# Mutating a minibinder against a STAS/SEC14 domain protein

The target is a STAS/SEC14 domain-containing protein from Chloroflexota.

Target sequence: MKPITLTDNEYIVVEYLPDRKCIRHEIRKPIGGQVLRDALNSGTEALKKYGACKWISDDRKNGELSAEDREWGFNDWNRRTIEAGWKYWALVVPEAIIAAGSMIPTINMLYELGLRVMVFSTAEEAFAWLEKMQA

Starting binder: PRKVVLQARQVVKDAPELEPEIARRMEKLVAQIEALANQIDNGGGLSKAQKKKLKNRIIIKLIYMLKLAKIAGHYKAERQTIKTMDDFYKAN

The predicted pose of the binder on its target:
């Protein structure tokens, strides 16, 4: 089945993948503010609508998020989407970001909320991991 | 670096019910973490930047351990690996 486009603009594409029962986004260039929030909210609504629990974030082309966007992401978007059934988050980021370990506190905090987060340097690895996760 | 080796060993030791291939891969990662930790401890001529690169390689190995614990569906190993990662990151 073809992906269902939820958001598509110069900054980001957000899709639902029916064959994988997964939300996917790909950031095209640094994004923030309301453009980011609208895009992520469209994914949350689709996750709820389709009963999905898996999300791939391809953030390799993003810049550093503002403190306001990080706070909204953790305190609002993550929590609402977890409540909607989110269980597995595959993050695709540059290898240098993974090696720096800067995401470890986020992995730890979200684990306590019931969200299983994993990081990858390629989309192929992220999809392979999610394929093994139980819905 | 010695603490991370002990914690990583404990993850495997506390999960005897892991599938043998997963356990083997985790044991290999623990050995690799130990080798990296030994290089940090025994590297009297290493710069701070060189030690940081070795510490980053340990982080990569811990992330692979976490991936294996998640694939195995082994919640205790997953929690212990996350704690190991968090402790190591905060100390380094």
């Amino acid at each position: 089945m073809k992906p269902i486009t939820l958001t598509d603009n110069e900054y980001i594409v957000v899709e639902y993948l029916p064959d994988r029962k997964c939300i996917r986004h790909e950031i095209r260039k640094p994004i923030g503010g309301q453009v980011l929030r609208d895009a992520l909210n469209s994914g949350t609504e689709a996750l709820k609508k389709y009963g999905a629990c898996k999300w791939i974030s391809d953030d390799r082309k993003n810049g550093e998020l503002s403190a306001e966007d990080r706070e909204w992401g953790f305190n609002d978007w993550n929590r609402r989407t977890i409540e909607a059934g989110w269980k597995y988050w595959a993050l695709v980021v540059p290898e240098a970001i993974i090696a720096a370990g800067s995401m470890i506190p986020t992995i730890n905090m979200l684990y306590e909320l019931g969200l299983r987060v994993m990081v990858f340097s390629t989309a192929e690895e992220a999809f392979a991991w999610l394929e093994k996760m139980q819905a | 670096p010695r603490k991370v080796v002990l914690q990583a060993r404990q993850v495997v030791k506390d999960a005897p019910e892991l599938e043998p291939e997963i356990a083997r891969r985790m044991e290999k990662l623990v050995a690799q973490i130990e080798a990296l930790a030994n290089q940090i401890d025994n590297g009297g001529g290493l710069s701070k930047a060189q030690k940081k690169k070795l510490k980053n390689r340990i982080i990569i190995k811990l992330i692979y351990m976490l991936k294996l614990a998640k694939i195995a569906g082994h919640y205790k190993a997953e929690r212990q690996t996350i704690k190991t990662m968090d402790d190591f990151y905060k100390a380094n």

All the structures and binding effects described here are computed predictions, not laboratory measurements.

## 1. Binder position 86

If we mutate aspartate 86 to lysine, does predicted binding go down or up? It drops sharply from the starting design, our first baseline. Asp86 rests against the target's Asn108, and the mutant cannot be placed reliably on the target. A positive charge may be unwelcome here.

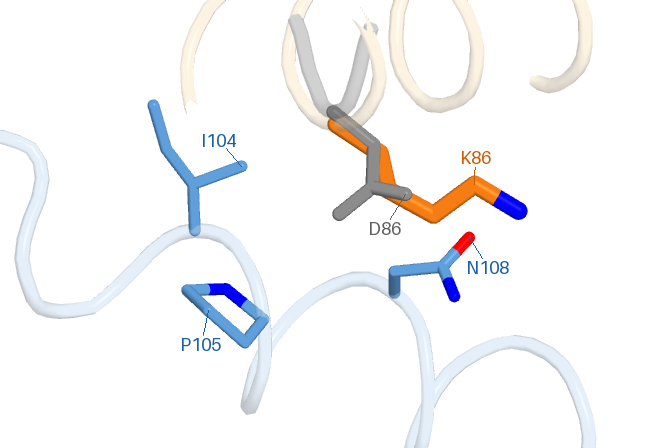
Aspartate 86 to lysine near target Ile104, Pro105 and Asn108, with the old side chain gray, the new one orange and target residues blue. Here and below, any dashes link polar atoms that lie close in one sampled model; a bond that most other predictions lack is treated as absent in the text.

## 2. Binder position 67

How does lysine 67 to histidine fare against the baseline? It fares far worse in the prediction. Lys67 lies against the target's Met118 and Phe120, while the mutant has no dependable binding position. Perhaps histidine lacks lysine's reach and flexibility.

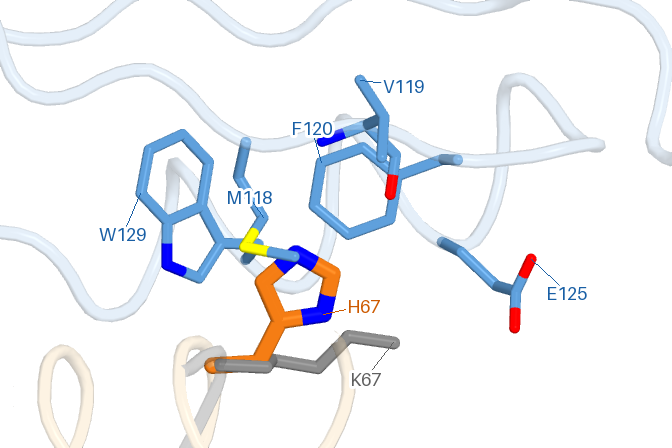
Lysine 67 to histidine, overlaid on the baseline's pose, near target Met118 and Phe120.

## 3. Binder position 67

Does lysine 67 to tryptophan make predicted binding tighter or looser? Much looser. No convincing complex emerges, so the bulky rings may not fit where lysine meets the target's Met118 and Phe120.

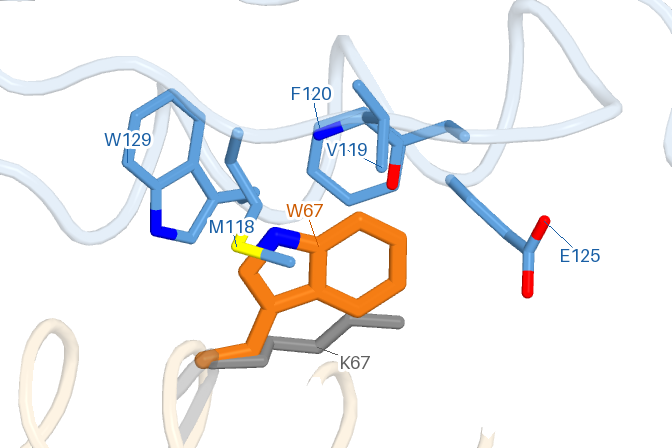
Lysine 67 to tryptophan, overlaid on the baseline's pose, near target Met118, Phe120 and Trp129.

## 4. Binder position 59

Would the isoleucine 59 to lysine mutant bind better or worse than the baseline? Far worse, the model predicts. Ile59 touches the target's Gly101, and the mutant's placement is uncertain. Pressing a charge against this loop plausibly costs it favorable contact with water.

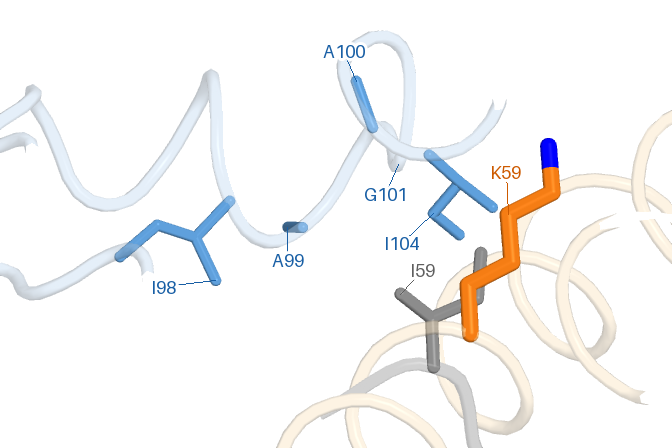
Isoleucine 59 to lysine, near target Ala99 and Gly101.

## 5. Binder position 78

Does glutamate 78 to valine improve or spoil predicted binding? It spoils it badly. Glu78 touches the target's Tyr111 and forms a salt bridge, a pairing of opposite charges, with its Arg116. Valine cannot make that bridge, which may be why no reliable complex appears.

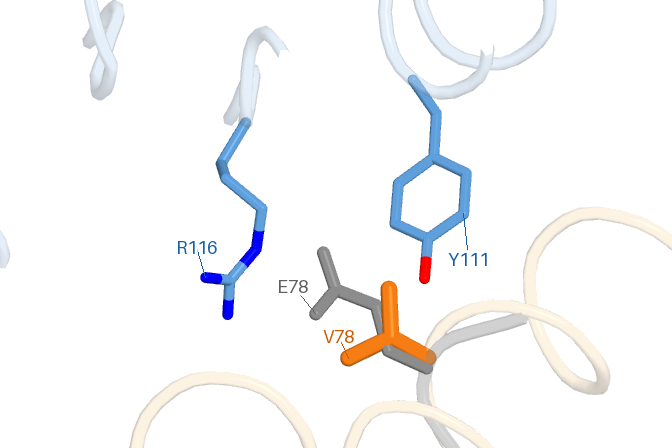
Glutamate 78 to valine, overlaid on the baseline's pose, near target Tyr111 and Arg116.

## 6. Binder position 67

Should a colleague expect weaker or stronger binding from lysine 67 to phenylalanine? Much weaker, according to the model, which finds no clear placement. Like histidine and tryptophan, phenylalanine is a poor substitute beside the target's Met118 and Phe120, suggesting that a flexible chain fits better than a ring.

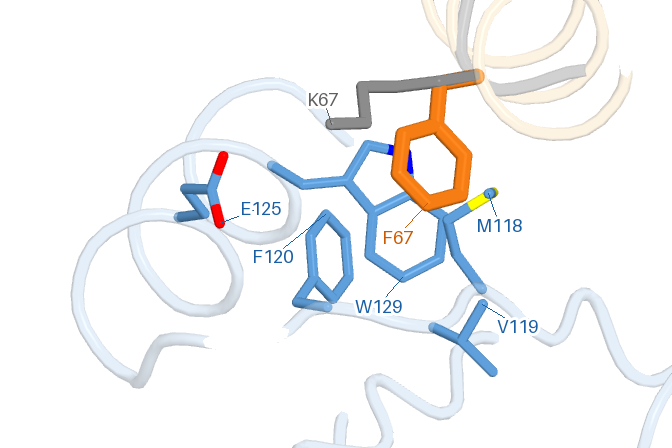
Lysine 67 to phenylalanine, overlaid on the baseline's pose, near target Met118 and Phe120.

## 7. Binder position 59

If we mutate isoleucine 59 to histidine, which way does predicted binding go? It falls steeply, leaving no trustworthy complex to inspect. Histidine and lysine are both more polar than isoleucine, so the contact with the target's Gly101 seems to favor a nonpolar side chain.

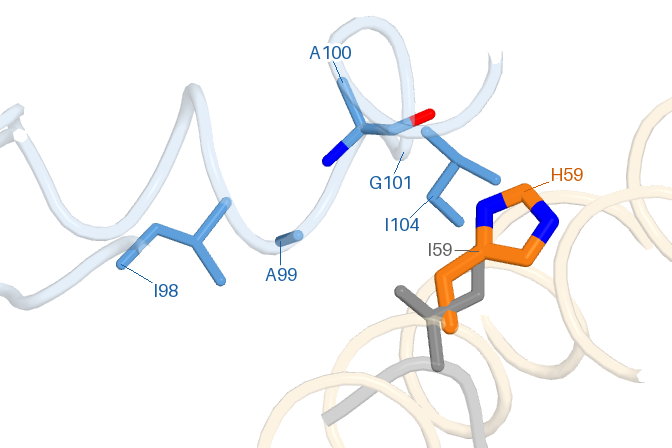
Isoleucine 59 to histidine, near target Ala99 and Gly101.

## 8. Binder position 78

How does glutamate 78 to aspartate compare with the baseline? Its predicted binding is far worse, and its placement unclear. Aspartate keeps the charge but is one carbon shorter. Together with the valine result, this suggests that pairing with the target's Arg116 takes both charge and reach.

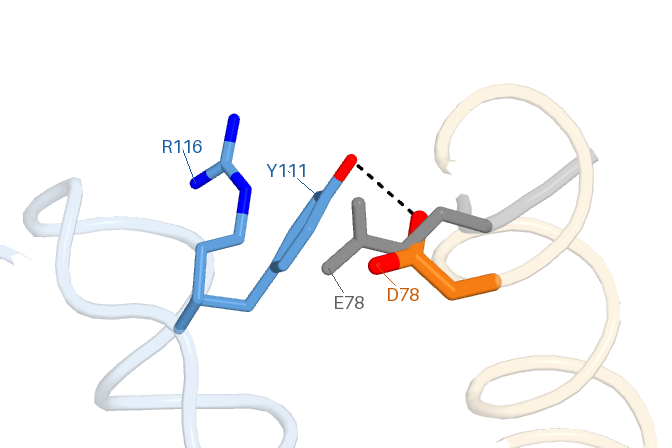
Glutamate 78 to aspartate, near target Tyr111 and Arg116.

## 9. Binder position 85

Does the methionine 85 to glutamine mutant bind more or less tightly? Far less tightly, by prediction. Met85 leans on the target's Ile104, whereas the mutant finds no convincing position. Glutamine is similar in size, so its polar tip is the likely problem against this hydrocarbon surface.

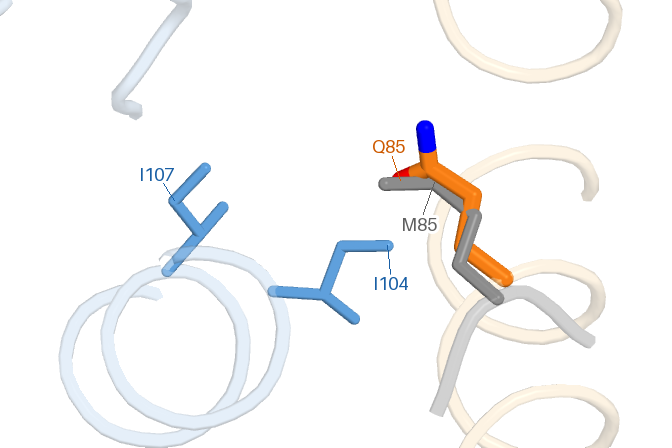
Methionine 85 to glutamine, near target Ile104 and Ile107.

## 10. Binder position 71

Would isoleucine 71 to glutamate make predicted binding better or worse? Better, and this mutant becomes the baseline. Ile71 simply touches the target's Lys132. Glutamate keeps that contact and adds a salt bridge to the lysine, which probably explains the gain.

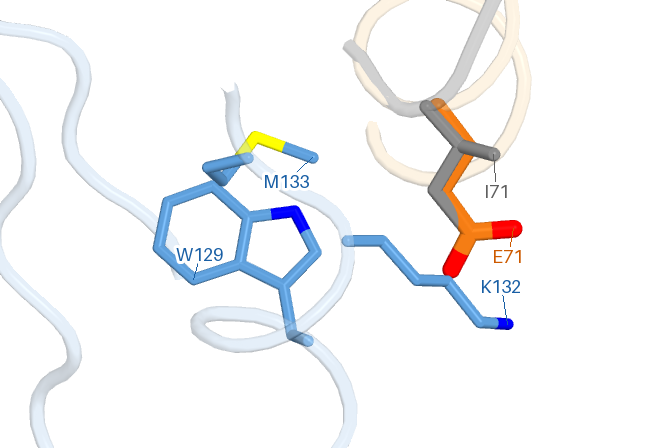
Isoleucine 71 to glutamate, near target Trp129, Lys132 and Met133.

## 11. Binder positions 60 and 79

Do isoleucine 60 to phenylalanine and arginine 79 to methionine together improve or spoil predicted binding? They spoil it severely. In the baseline, Ile60 meets the target's Ile98 and Ala99, and Arg79 meets its Tyr111. The mutant yields no reliable contacts to explain the loss, and either mutation could be responsible.

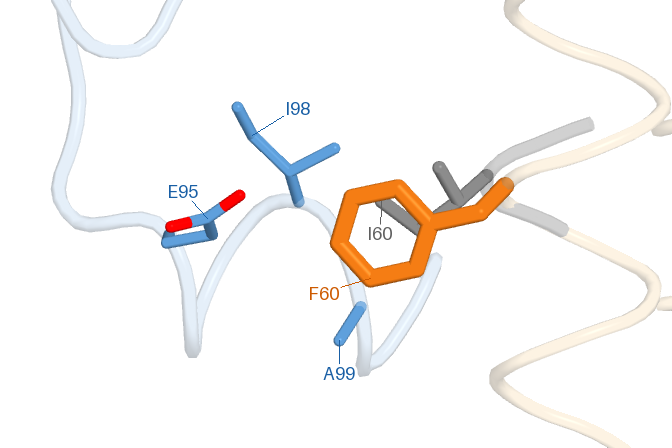
Isoleucine 60 to phenylalanine, near target Glu95, Ile98 and Ala99.

## 12. Binder positions 71 and 79

Should we expect poorer or stronger binding from glutamate 71 to arginine with arginine 79 to methionine? Far poorer, the model says, with no dependable placement. Arginine swaps the bridge to the target's Lys132 for a potentially repelling charge. But this mutant shares Met79 with the previous one, so disturbing the contact with the target's Tyr111 could also be to blame.

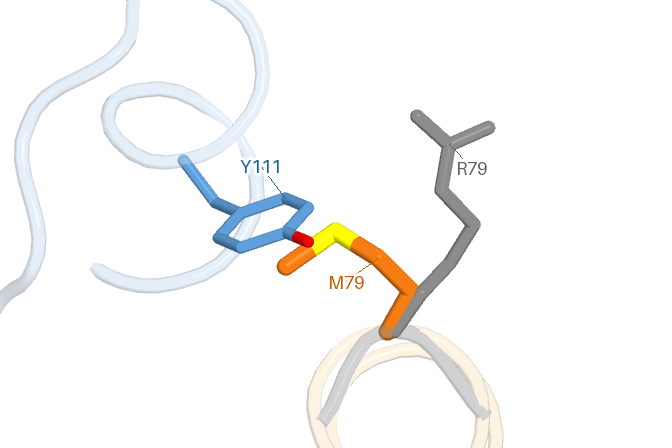
Arginine 79 to methionine, overlaid on the baseline's pose, near target Tyr111.

## 13. Binder position 75

If we mutate tyrosine 75 to histidine, does predicted binding rise or fall? It falls. Tyr75 lies against the target's Arg116, and histidine hydrogen bonds to that residue instead. The bond apparently does not make up for losing the larger ring's packing.

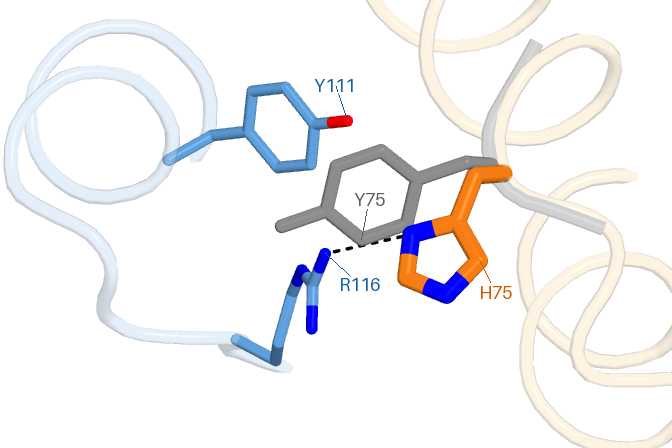
Tyrosine 75 to histidine, near target Tyr111 and Arg116.

## 14. Binder positions 63 and 86

How does isoleucine 63 to phenylalanine with aspartate 86 to methionine fare? Far better in the prediction, and both mutations join the baseline.

Phe63 keeps isoleucine's contacts with the target's Ile98, Met118 and Val119, and also reaches its Ile104 and Ile107. Met86 gives up aspartate's hydrogen bond to the target's Asn108 but still touches that residue, adding its neighbors Ile104 and Pro105. The binder's Glu71 also picks up the target's Trp129. Both mutations plausibly bury more hydrophobic surface, though their contributions cannot be separated.

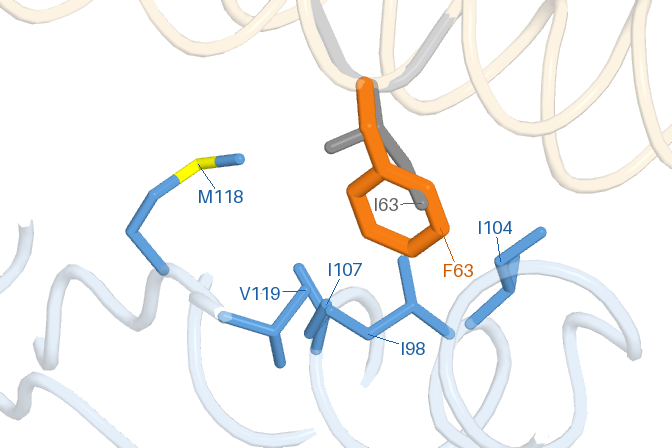
Isoleucine 63 to phenylalanine, near target Ile98, Ile104, Ile107, Met118 and Val119.

## 15. Binder position 70

Does lysine 70 to tyrosine tighten or loosen predicted binding? It tightens it, so Tyr70 enters the baseline.

Lys70 touches the target's Met118 and Trp129 and hydrogen bonds to its Val117 backbone, but holds a positive charge near its Arg116. Tyrosine preserves the contacts and the bond, and also packs against the target's Tyr111, Arg116, Val117 and Met133. Less repulsion and broader packing probably both help.

Nearby, the binder's Tyr75 shifts from target Arg116 to Tyr111, its Glu78 gains a hydrogen bond to that tyrosine, its Ile82 reaches target Ile107, and its Glu71 leaves target Trp129.

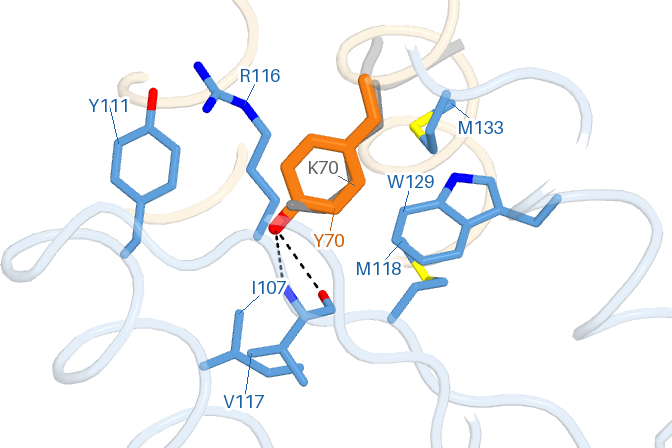
Lysine 70 to tyrosine, near target Tyr111, Arg116, Val117, Met118, Trp129 and Met133.

## 16. Binder positions 63 and 66

Would phenylalanine 63 to histidine with leucine 66 to arginine bind better or worse? Worse than the baseline, the model predicts.

His63 keeps the target's Ile98 and Val119 but loses Ile104, Ile107 and Met118. Arg66 retains leucine's contact with the target's Met118 and hydrogen bonds to its Val117 backbone, while bringing a like charge near its Arg116. The binder's Tyr70 loses its hold on target Val117 and Tyr111. Lost packing and repulsion seem to outweigh the new hydrogen bonds, including those from binder Lys67 to the target's Val119 backbone and binder Arg79 to target Asn108.

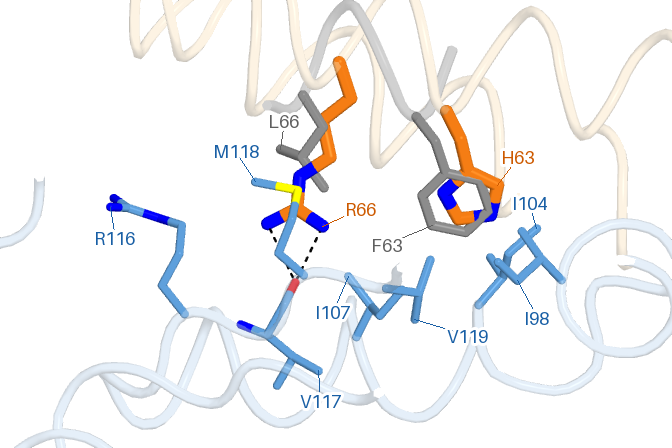
Phenylalanine 63 to histidine and leucine 66 to arginine, near target Ile98, Ile104, Arg116, Val117 and Met118.

## 17. Binder position 56

Does asparagine 56 to histidine improve or spoil predicted binding? It seems to do neither, and the baseline stays. Histidine keeps asparagine's contact with the target's Ala99 and adds Ala100, while the binder's Lys67 gains target Trp129. These extra contacts appear to count for little.

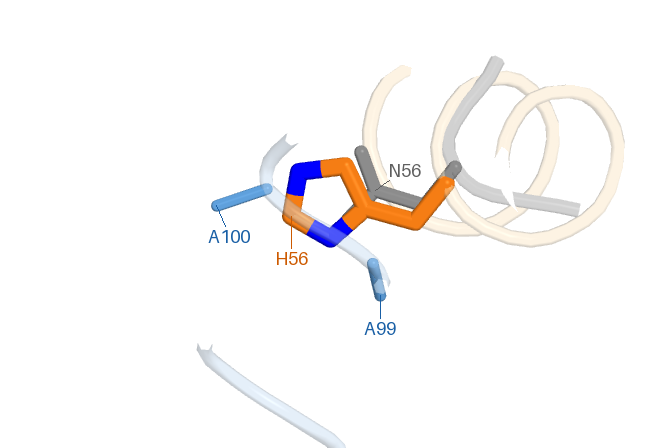
Asparagine 56 to histidine, near target Ala99 and Ala100.

## 18. Binder positions 63 and 67

Should a colleague expect weaker or stronger binding from phenylalanine 63 to tyrosine with lysine 67 to arginine? Neither: predicted binding is comparable, so the baseline stands.

Tyr63 touches the same target residues as phenylalanine. Arg67 keeps the target's Met118, adds its Phe120 and hydrogen bonds to its Val119 backbone. Meanwhile, binder Ile60 loses target Ile98, and binder Tyr70 loses packing against target Val117. The gains and losses may cancel.

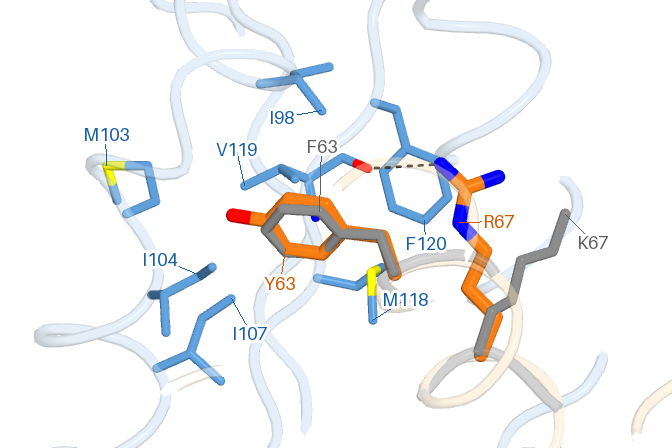
Phenylalanine 63 to tyrosine and lysine 67 to arginine, near target Ile98, Ile104, Met118, Val119 and Phe120.

## What this target wants from a binder

The best design is mutant 15, predicted to bind far better than the start, with a confidently modelled interface. It carries isoleucine 63 to phenylalanine, lysine 70 to tyrosine, isoleucine 71 to glutamate and aspartate 86 to methionine.

Final sequence: PRKVVLQARQVVKDAPELEPEIARRMEKLVAQIEALANQIDNGGGLSKAQKKKLKNRIIIKLFYMLKLAYEAGHYKAERQTIKTMMDFYKAN

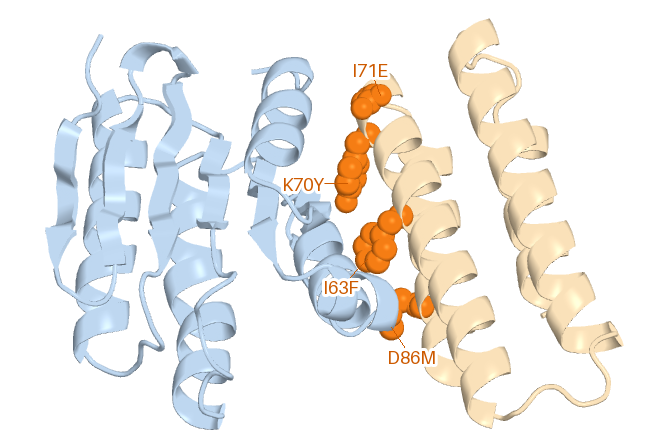
The final complex, with the target pale blue, the binder pale orange and side chains that differ from the start shown as orange spheres.

The predictions favor broad hydrophobic coverage from the binder's third and fourth helices. A large aromatic at position 63 spans the target's Ile98, Ile104, Ile107, Met118 and Val119, while tyrosine at 70 combines packing with a backbone hydrogen bond. Nonpolar side chains at 59, 60, 85 and 86 cover the target's stretch from Ile98 to Asn108.

Around that core, they favor matched charges: glutamate at 71 for the target's Lys132, and glutamate at 78 for its Arg116. Position 67 appears to need a long, flexible, positive side chain, and the binder's Tyr75 and Arg79 are safest kept beside the target's Tyr111.

The predictions argue against rings at binder position 67, polar replacements at 59 or 85, shorter side chains at 78, lysine at 86, and positive charges near the target's Arg116. They also give little support to trading broad aromatic packing for an extra hydrogen bond.